Scientist: A tryptophan sits on one helix of this target site, with a large flat ring for a binder to lean against. The protein is an AraC family transcriptional regulator from Parabacteroides, or possibly one domain of it.

Its sequence is: MSIRYAKSRLSEEEMERNCEKIQSFLRYSDDYKNPNLCIWDISRATGITPAAISQSLNRFLKQNFFDVVNSRRLEEVKRILLSDNTSSFTIESVASDCGFRSRSTFYTAFNKLEGTSPAKWLKVALKTNKANKQIPPGG

The starting design, a helical minibinder of 66 residues, is: DEELENDIYDAFQILQSIFFANPDVEFGKILLKILKKFLKYVKNPSHRRQIRRLQRYIRRYLRKNA

In silico complex, binder last:
Amino acid sequence: MSIRYAKSRLSEEEMERNCEKIQSFLRYSDDYKNPNLCIWDISRATGITPAAISQSLNRFLKQNFFDVVNSRRLEEVKRILLSDNTSSFTIESVASDCGFRSRSTFYTAFNKLEGTSPAKWLKVALKTNKANKQIPPGG
Amino acid sequence: DEELENDIYDAFQILQSIFFANPDVEFGKILLKILKKFLKYVKNPSHRRQIRRLQRYIRRYLRKNA
Repeated sequence: MSIRYAKSRLSEEEMERNCEKIQSFLRYSDDYKNPNLCIWDISRATGITPAAISQSLNRFLKQNFFDVVNSRRLEEVKRILLSDNTSSFTIESVASDCGFRSRSTFYTAFNKLEGTSPAKWLKVALKTNKANKQIPPGG
Repeated sequence: DEELENDIYDAFQILQSIFFANPDVEFGKILLKILKKFLKYVKNPSHRRQIRRLQRYIRRYLRKNA
């Protein structure tokens, strides 16, 4: 008799371990840049079923799969936008390269994370970098 | 409309995650109807394959639990 129809029996320790595996996969591979990355790809890479992935992220991190992947994508967008090589790229092209297929999803996710638009955020961040380059020498 | 198709596929990924986190017979029945409608708008073959994969998963779930 198969008993896998009931609610998940994952312990908090199992959920924490699952979240660590998922976050490690996203941190140490470039798969998040694939706009078609799906829960089955992560399931295959980690050995965790899609149900366990979703339950672990939801209960332990209070996030869904979509939020977790997009958060990783946003980290990379911010890193690229602040790099010395940004002059030839638009914000939207960087977002697309990092795996966002939808402009609305990108802007919504960015605003949720930073509380402002990507353009306003970048303007402030570049002023901070310019000010840091003018740090006077110590006495 | 490419932006509409992308938005629909993003909604699909969210609904998939919700179903996997808390499988439910009534939600499964509703979700099958929603996915059928999504397939009318989604043209990308890879996206369509993922939507049909979830439909098969839900149908197996319903056979075992309904």

Colleague: That tryptophan is the target's Trp40. Everything I describe is computed rather than measured, with each mutation's effect inferred from how a model rates the interface it predicts. Each design is compared with the template, meaning the best design so far.

Scientist: What happens on changing the binder's glutamine 50 to isoleucine? It rests against the target's Cys38 from helix 3.

Colleague: Computed binding stays about the same. Ile50 keeps Cys38 and also reaches Trp40, but the extra hydrophobic contact brings no clear gain, so Gln50 stays.

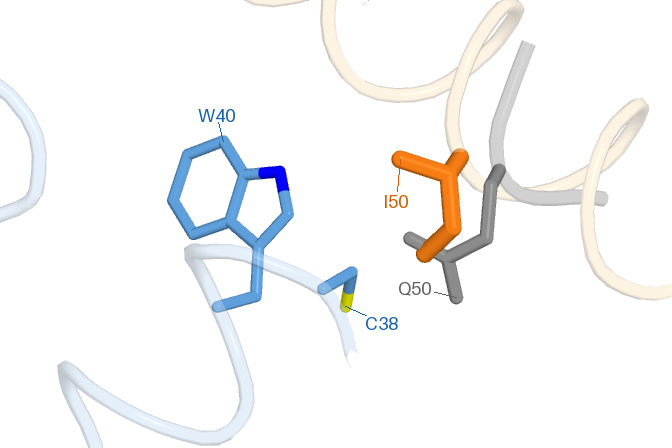
Glutamine 50 to isoleucine beside the target's Cys38 and Trp40, with the old side chain gray, the new one orange and target residues blue. Throughout, dashed lines are the polar contacts of just the one model drawn; the text goes by what most predictions agree on, which may be fewer bonds.

Scientist: And glutamate 3 to aspartate? Early in helix 1, it just grazes the target's Arg103.

Colleague: That is predicted to be harmless, and the template stands. Asp3 keeps the charge and the faint contact, so length seems to matter little here.

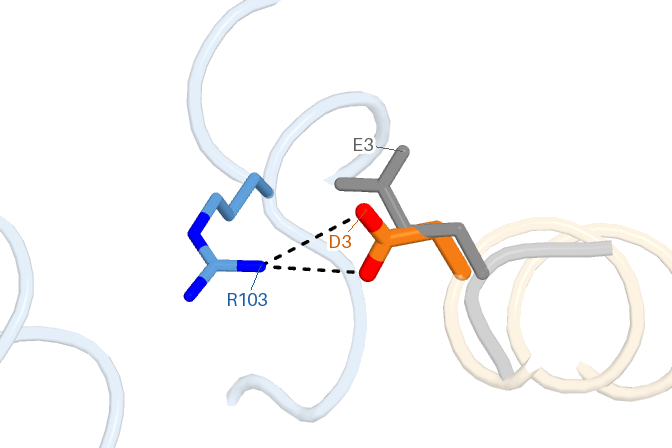
Glutamate 3 to aspartate, near the target's Arg103.

Scientist: Tyr57, in binder helix 3, lies against the target's Trp40. What about tyrosine 57 to lysine?

Colleague: It scores below the template and is dropped. The model cannot place this design reliably, so its contacts are unknown. Plausibly, a flexible, charged chain is a poor substitute for one ring against another.

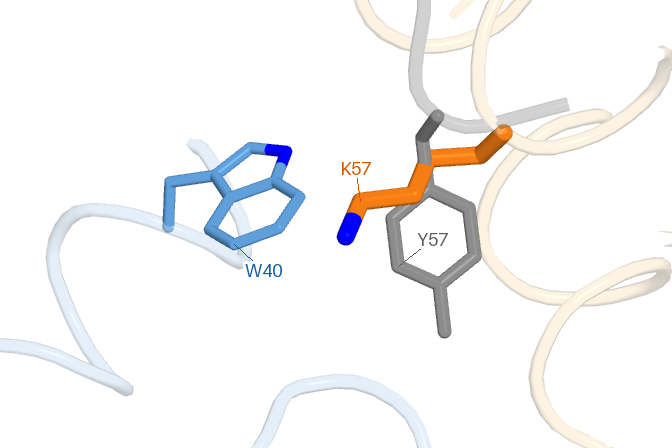
Tyrosine 57 to lysine, with the target's Trp40.

Scientist: Ser17, in helix 1, only brushes the target's Ser54, Asn64 and Phe65. How does serine 17 to valine fare?

Colleague: The calculation disfavors it, and the binder's placement becomes uncertain. My inference is that a branched, nonpolar side chain suits this largely polar spot poorly. Ser17 remains.

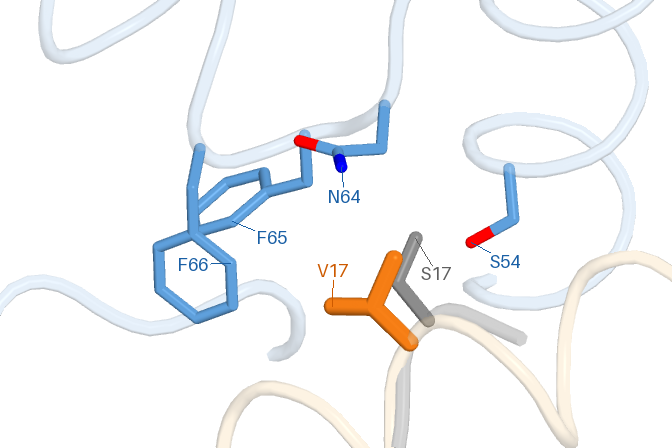
Serine 17 to valine, among the target's Ser54, Asn64, Phe65 and Phe66.

Scientist: Consider lysine 64 to glutamate, at the end of helix 3. The lysine has no lasting contact with the target.

Colleague: It scores level with the template and is not kept. Glu64 makes no steady contact either. Far away, the binder's Glu3 gains a hydrogen bond to the backbone of the target's Arg103, without evident benefit.

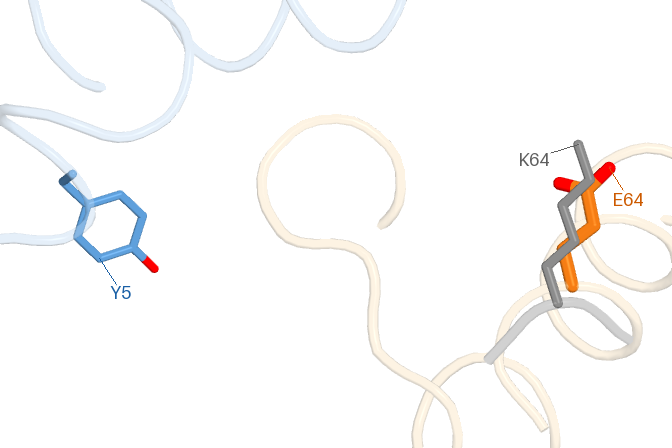
Lysine 64 to glutamate, with the target's Tyr5.

Scientist: Asp10, in helix 1, touches the target's Phe66, forms a salt bridge with Arg101 and hydrogen bonds to Thr105. What does aspartate 10 to glutamine do?

Colleague: It is expected to reduce affinity, so Asp10 stays. No dependable binding arrangement emerges. Neutral glutamine cannot form the salt bridge, and its extra length may also spoil the bond to Thr105.

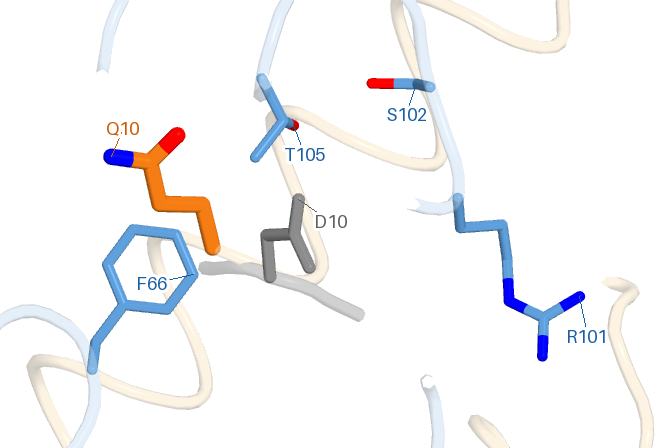
Aspartate 10 to glutamine, facing the target's Phe66, Arg101, Ser102 and Thr105.

Scientist: One turn earlier, Asp7 hydrogen bonds to the target's Ser102 and Ser104. What about aspartate 7 to asparagine?

Colleague: The calculation is indifferent, and the template is unchanged. Asn7 keeps both bonds. Serine hydroxyls can pair with an amide as well as a carboxylate, so the charge looks dispensable here.

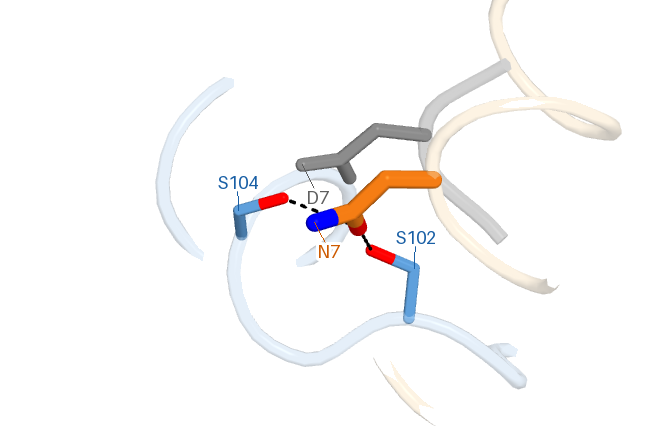
Aspartate 7 to asparagine, next to the target's Ser102 and Ser104.

Scientist: Phe20, further along helix 1, nestles against the target's Ile39, Trp40, Pro50 and Ala51. And phenylalanine 20 to glutamate?

Colleague: That scores far below the template and is discarded. The model no longer settles on a position for the binder. Those target residues form a hydrophobic patch, and the mutation probably costs twice, by removing the ring that covers it and by putting a charge there.

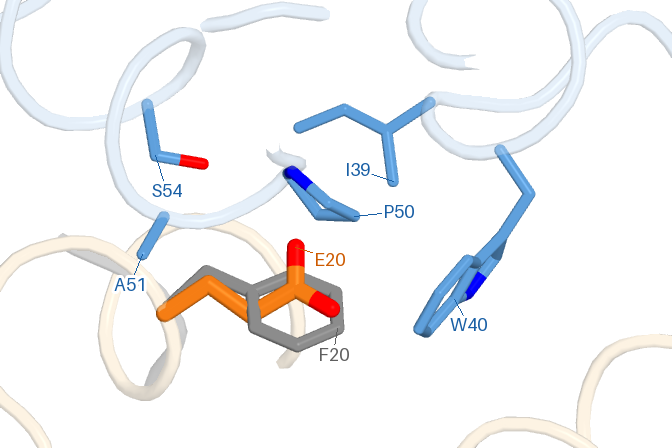
Phenylalanine 20 to glutamate, with the target's Ile39, Trp40, Pro50, Ala51 and Ser54.

Scientist: Its neighbor Ala21 touches the target's Ser54 and Gln55, and its backbone hydrogen bonds to Gln55. What comes of alanine 21 to valine?

Colleague: Computed binding goes up, and this becomes the template. Val21 lies against Ser54 and Asn58, while its backbone bonds to the target's Arg59. The binder's Phe20 takes over the backbone bond to Gln55, though it loses Trp40. A little more bulk seems to seat the binder better along this target helix.

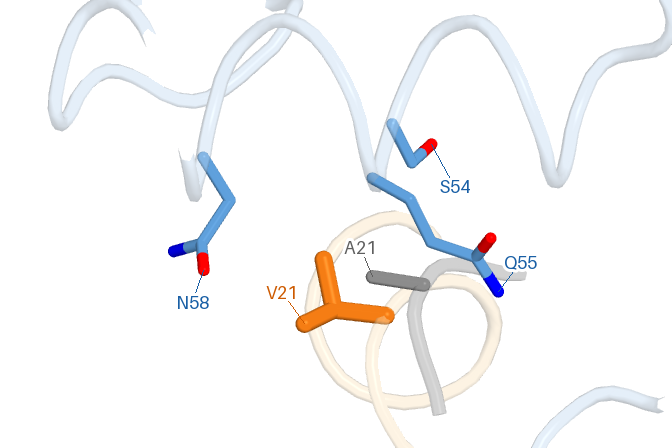
Alanine 21 to valine, beside the target's Ser54, Gln55 and Asn58.

Scientist: Back to Ser17, with its light touch on the target's Ser54, Asn64 and Phe65. What about serine 17 to aspartate?

Colleague: The calculation favors it, so Asp17 joins Val21 in the template. It hydrogen bonds to Ser54 and the backbone of Phe65, and rests on Asn64. The binder's Glu3 also settles against the target's Arg103 and bonds to its backbone. Position 17 apparently rewards an acceptor that can reach those donors, which serine hardly does and valine cannot.

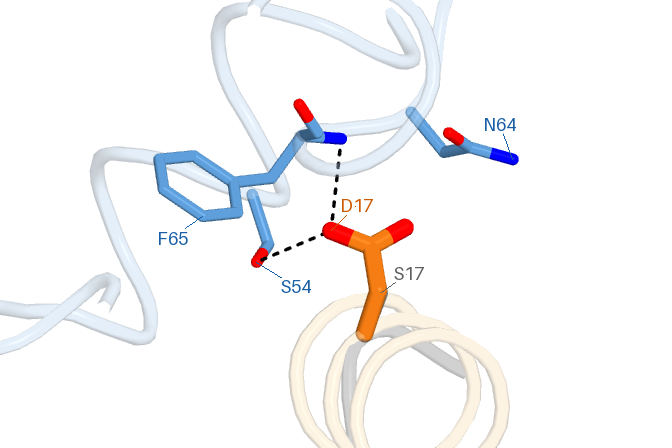
Serine 17 to aspartate, with the target's Ser54, Asn64 and Phe65.

Scientist: In helix 3, Arg53 leans on the target's Trp40. How does arginine 53 to histidine compare?

Colleague: It is predicted to be harmful, and Arg53 is retained. His53 still touches Trp40, so the contacts alone don't explain it. Perhaps a long, positive side chain pairs better with the electron-rich ring.

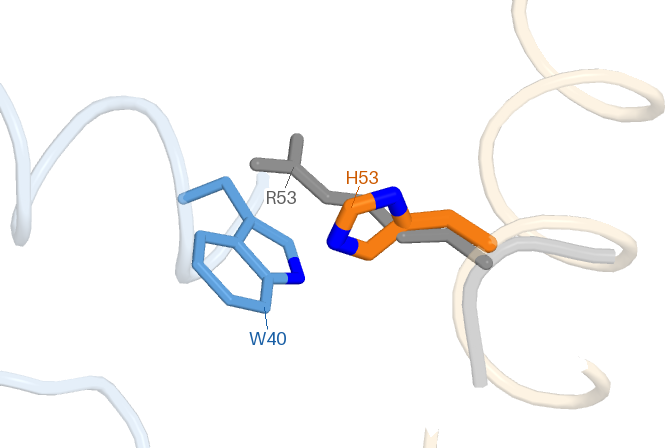
Arginine 53 to histidine, against the target's Trp40.

Scientist: His47, also in helix 3, hydrogen bonds to the target's Asn36. And histidine 47 to phenylalanine?

Colleague: Expected affinity hardly moves, so His47 stays. Phe47 finds no steady partner, and the binder shifts. Its Tyr9, Phe20 and Ser46 gain contact with the target's Phe66, Trp40 and Asn36, respectively. Meanwhile its Glu3 lets go of Arg103, and its Asn6 loses a bond to the backbone of Arg101. The gains and losses may cancel.

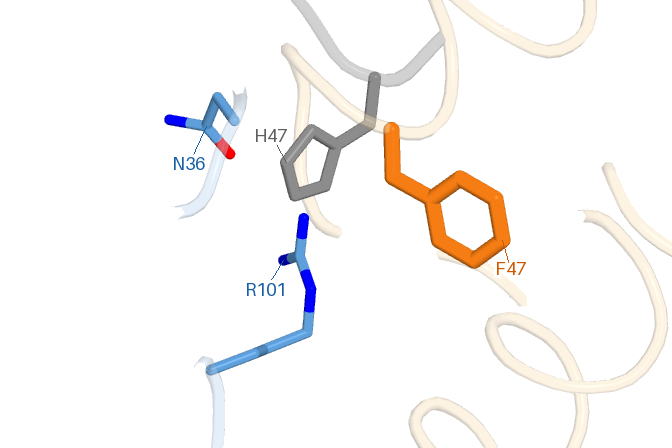
Histidine 47 to phenylalanine, with the target's Asn36 and Arg101.

Scientist: Gln50 still rests on the target's Cys38. What about glutamine 50 to glutamate?

Colleague: It scores alongside the template and is not adopted. Glu50 keeps the same contact. With isoleucine also tolerated, this position seems undemanding.

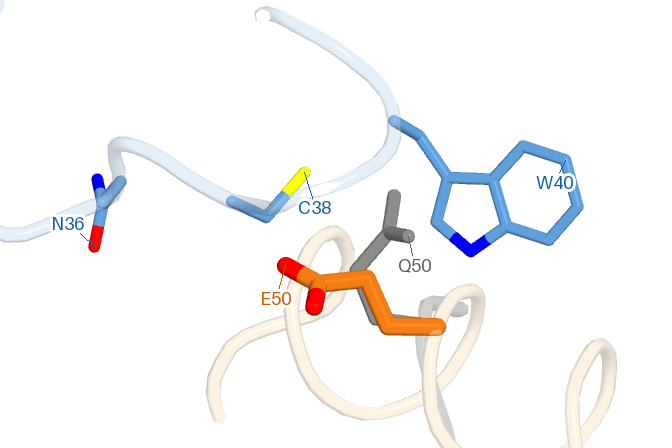
Glutamine 50 to glutamate, near the target's Asn36, Cys38 and Trp40.

Scientist: Val21 touches the target's Ser54 and Asn58, with a backbone bond to Arg59. What does valine 21 to tyrosine give?

Colleague: Computed binding goes down, and Val21 remains. Tyr21 spreads over Ser54, Gln55, Asn58 and Arg59, and the backbones at binder positions 17 and 21 bond to Ser54. However, Phe20 loses its bond to the target's Gln55, and Gln50 leaves the target's Cys38. The large ring may nudge the binder out of its better seating.

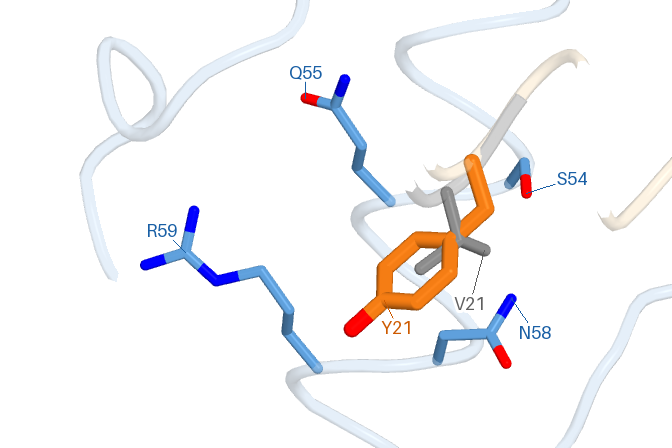
Valine 21 to tyrosine, along the target's Ser54, Gln55, Asn58 and Arg59.

Scientist: Gln13, in helix 1, sits against the target's Phe66. What about glutamine 13 to glutamate?

Colleague: This is expected to enhance affinity, and it enters the template. Glu13 keeps Phe66 and adds a salt bridge to the target's Arg101, which already pairs with the binder's Asp10. The shape barely changes, so charge is the likely cause, outweighing a lost bond from the binder's Asp7 to the target's Ser104.

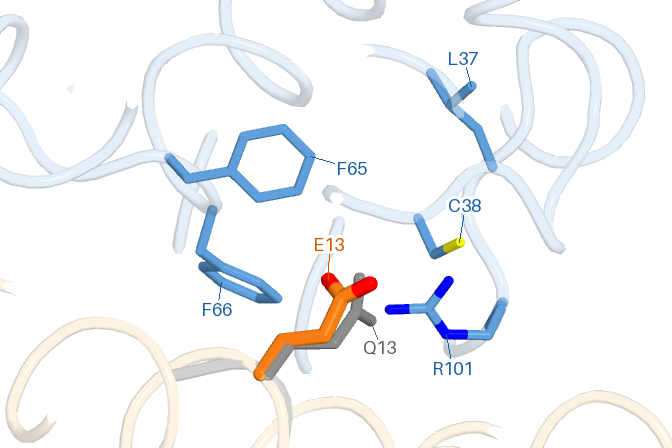
Glutamine 13 to glutamate, with the target's Leu37, Cys38, Phe65, Phe66 and Arg101.

Scientist: With Glu13 in place, Arg53 still leans on the target's Trp40. How does arginine 53 to histidine fare now?

Colleague: It again scores below the template and is left out. His53 keeps the contact as before, which suggests that the kind of side chain meeting Trp40 matters.

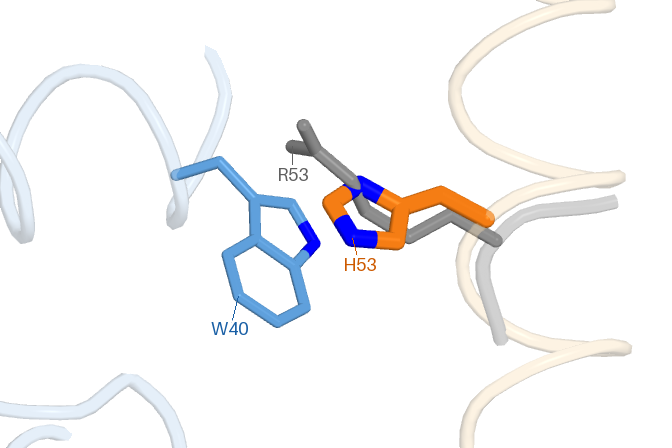
Arginine 53 to histidine in the Glu13 template, with the target's Trp40.

Scientist: And valine 21 to tyrosine on this template? The valine still meets the target's Ser54, Asn58 and Arg59.

Colleague: The calculation disfavors it here too, so valine stays. Tyr21 touches Gln55, Asn58 and Arg59, with a backbone bond to Ser54. The binder's Asp17 gains bonds to Ser54 and Asn58, and its Phe20 regains Trp40. Yet Phe20 again loses its backbone bond to Gln55, hinting that seating counts for more than added contacts.

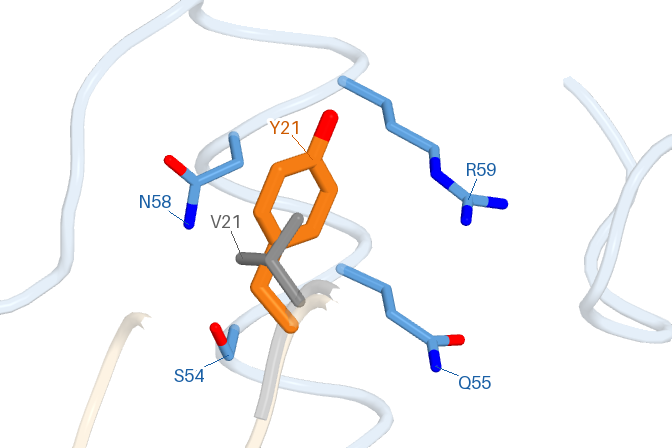
Valine 21 to tyrosine in the Glu13 template, with the target's Ser54, Gln55, Asn58 and Arg59.

Scientist: Tyr41, in binder helix 2, has no regular contact with the target. What about tyrosine 41 to lysine?

Colleague: It is predicted to be harmless, but is not carried forward. Lys41 also stays clear of the target, which probably explains the lack of effect.

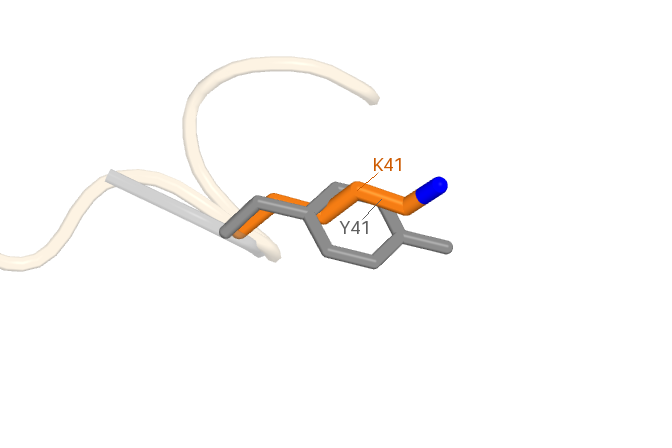
Tyrosine 41 to lysine, with no target residue close enough to draw.

Scientist: Which design comes out best overall?

Colleague: The one combining alanine 21 to valine, serine 17 to aspartate and glutamine 13 to glutamate. It scores far above the starting design, with a confidently predicted interface, though real binding remains unknown.

Its sequence is: DEELENDIYDAFEILQDIFFVNPDVEFGKILLKILKKFLKYVKNPSHRRQIRRLQRYIRRYLRKNA

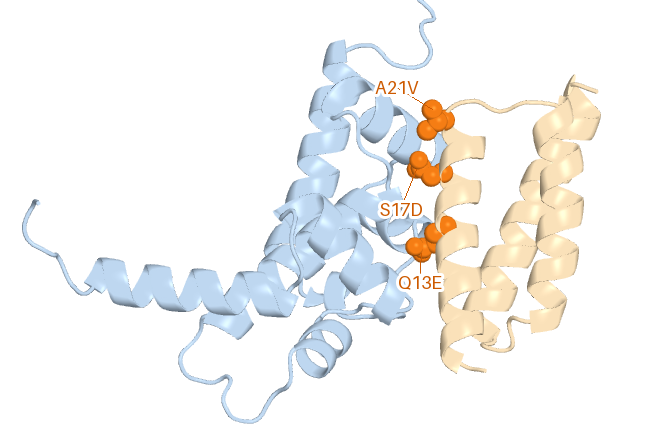
The final complex, with the target pale blue, the binder pale orange and side chains that differ from the start as orange spheres.

Scientist: So what does this target want from a binder?

Colleague: The predictions favor an interface carried mainly by binder helix 1. They favor acids at positions 10 and 13, pairing with the target's Arg101 beside Phe66, and aspartate at 17, accepting hydrogen bonds from Ser54 and the Phe65 backbone. Position 20 suits a hydrophobic ring over the target's Ile39, Pro50 and Ala51, and 21 a modest nonpolar side chain such as valine against Ser54 and Asn58. On helix 3, they favor keeping Arg53 against the target's Trp40, and also Tyr57, although its contact with that ring does not persist in the final model.

Binder positions 3, 7, 41, 47, 50 and 64 tolerate the substitutions tried. Above all, the predictions argue against glutamate at 20, and also against glutamine at 10, valine at 17, a bulky tyrosine at 21, histidine at 53 and lysine at 57.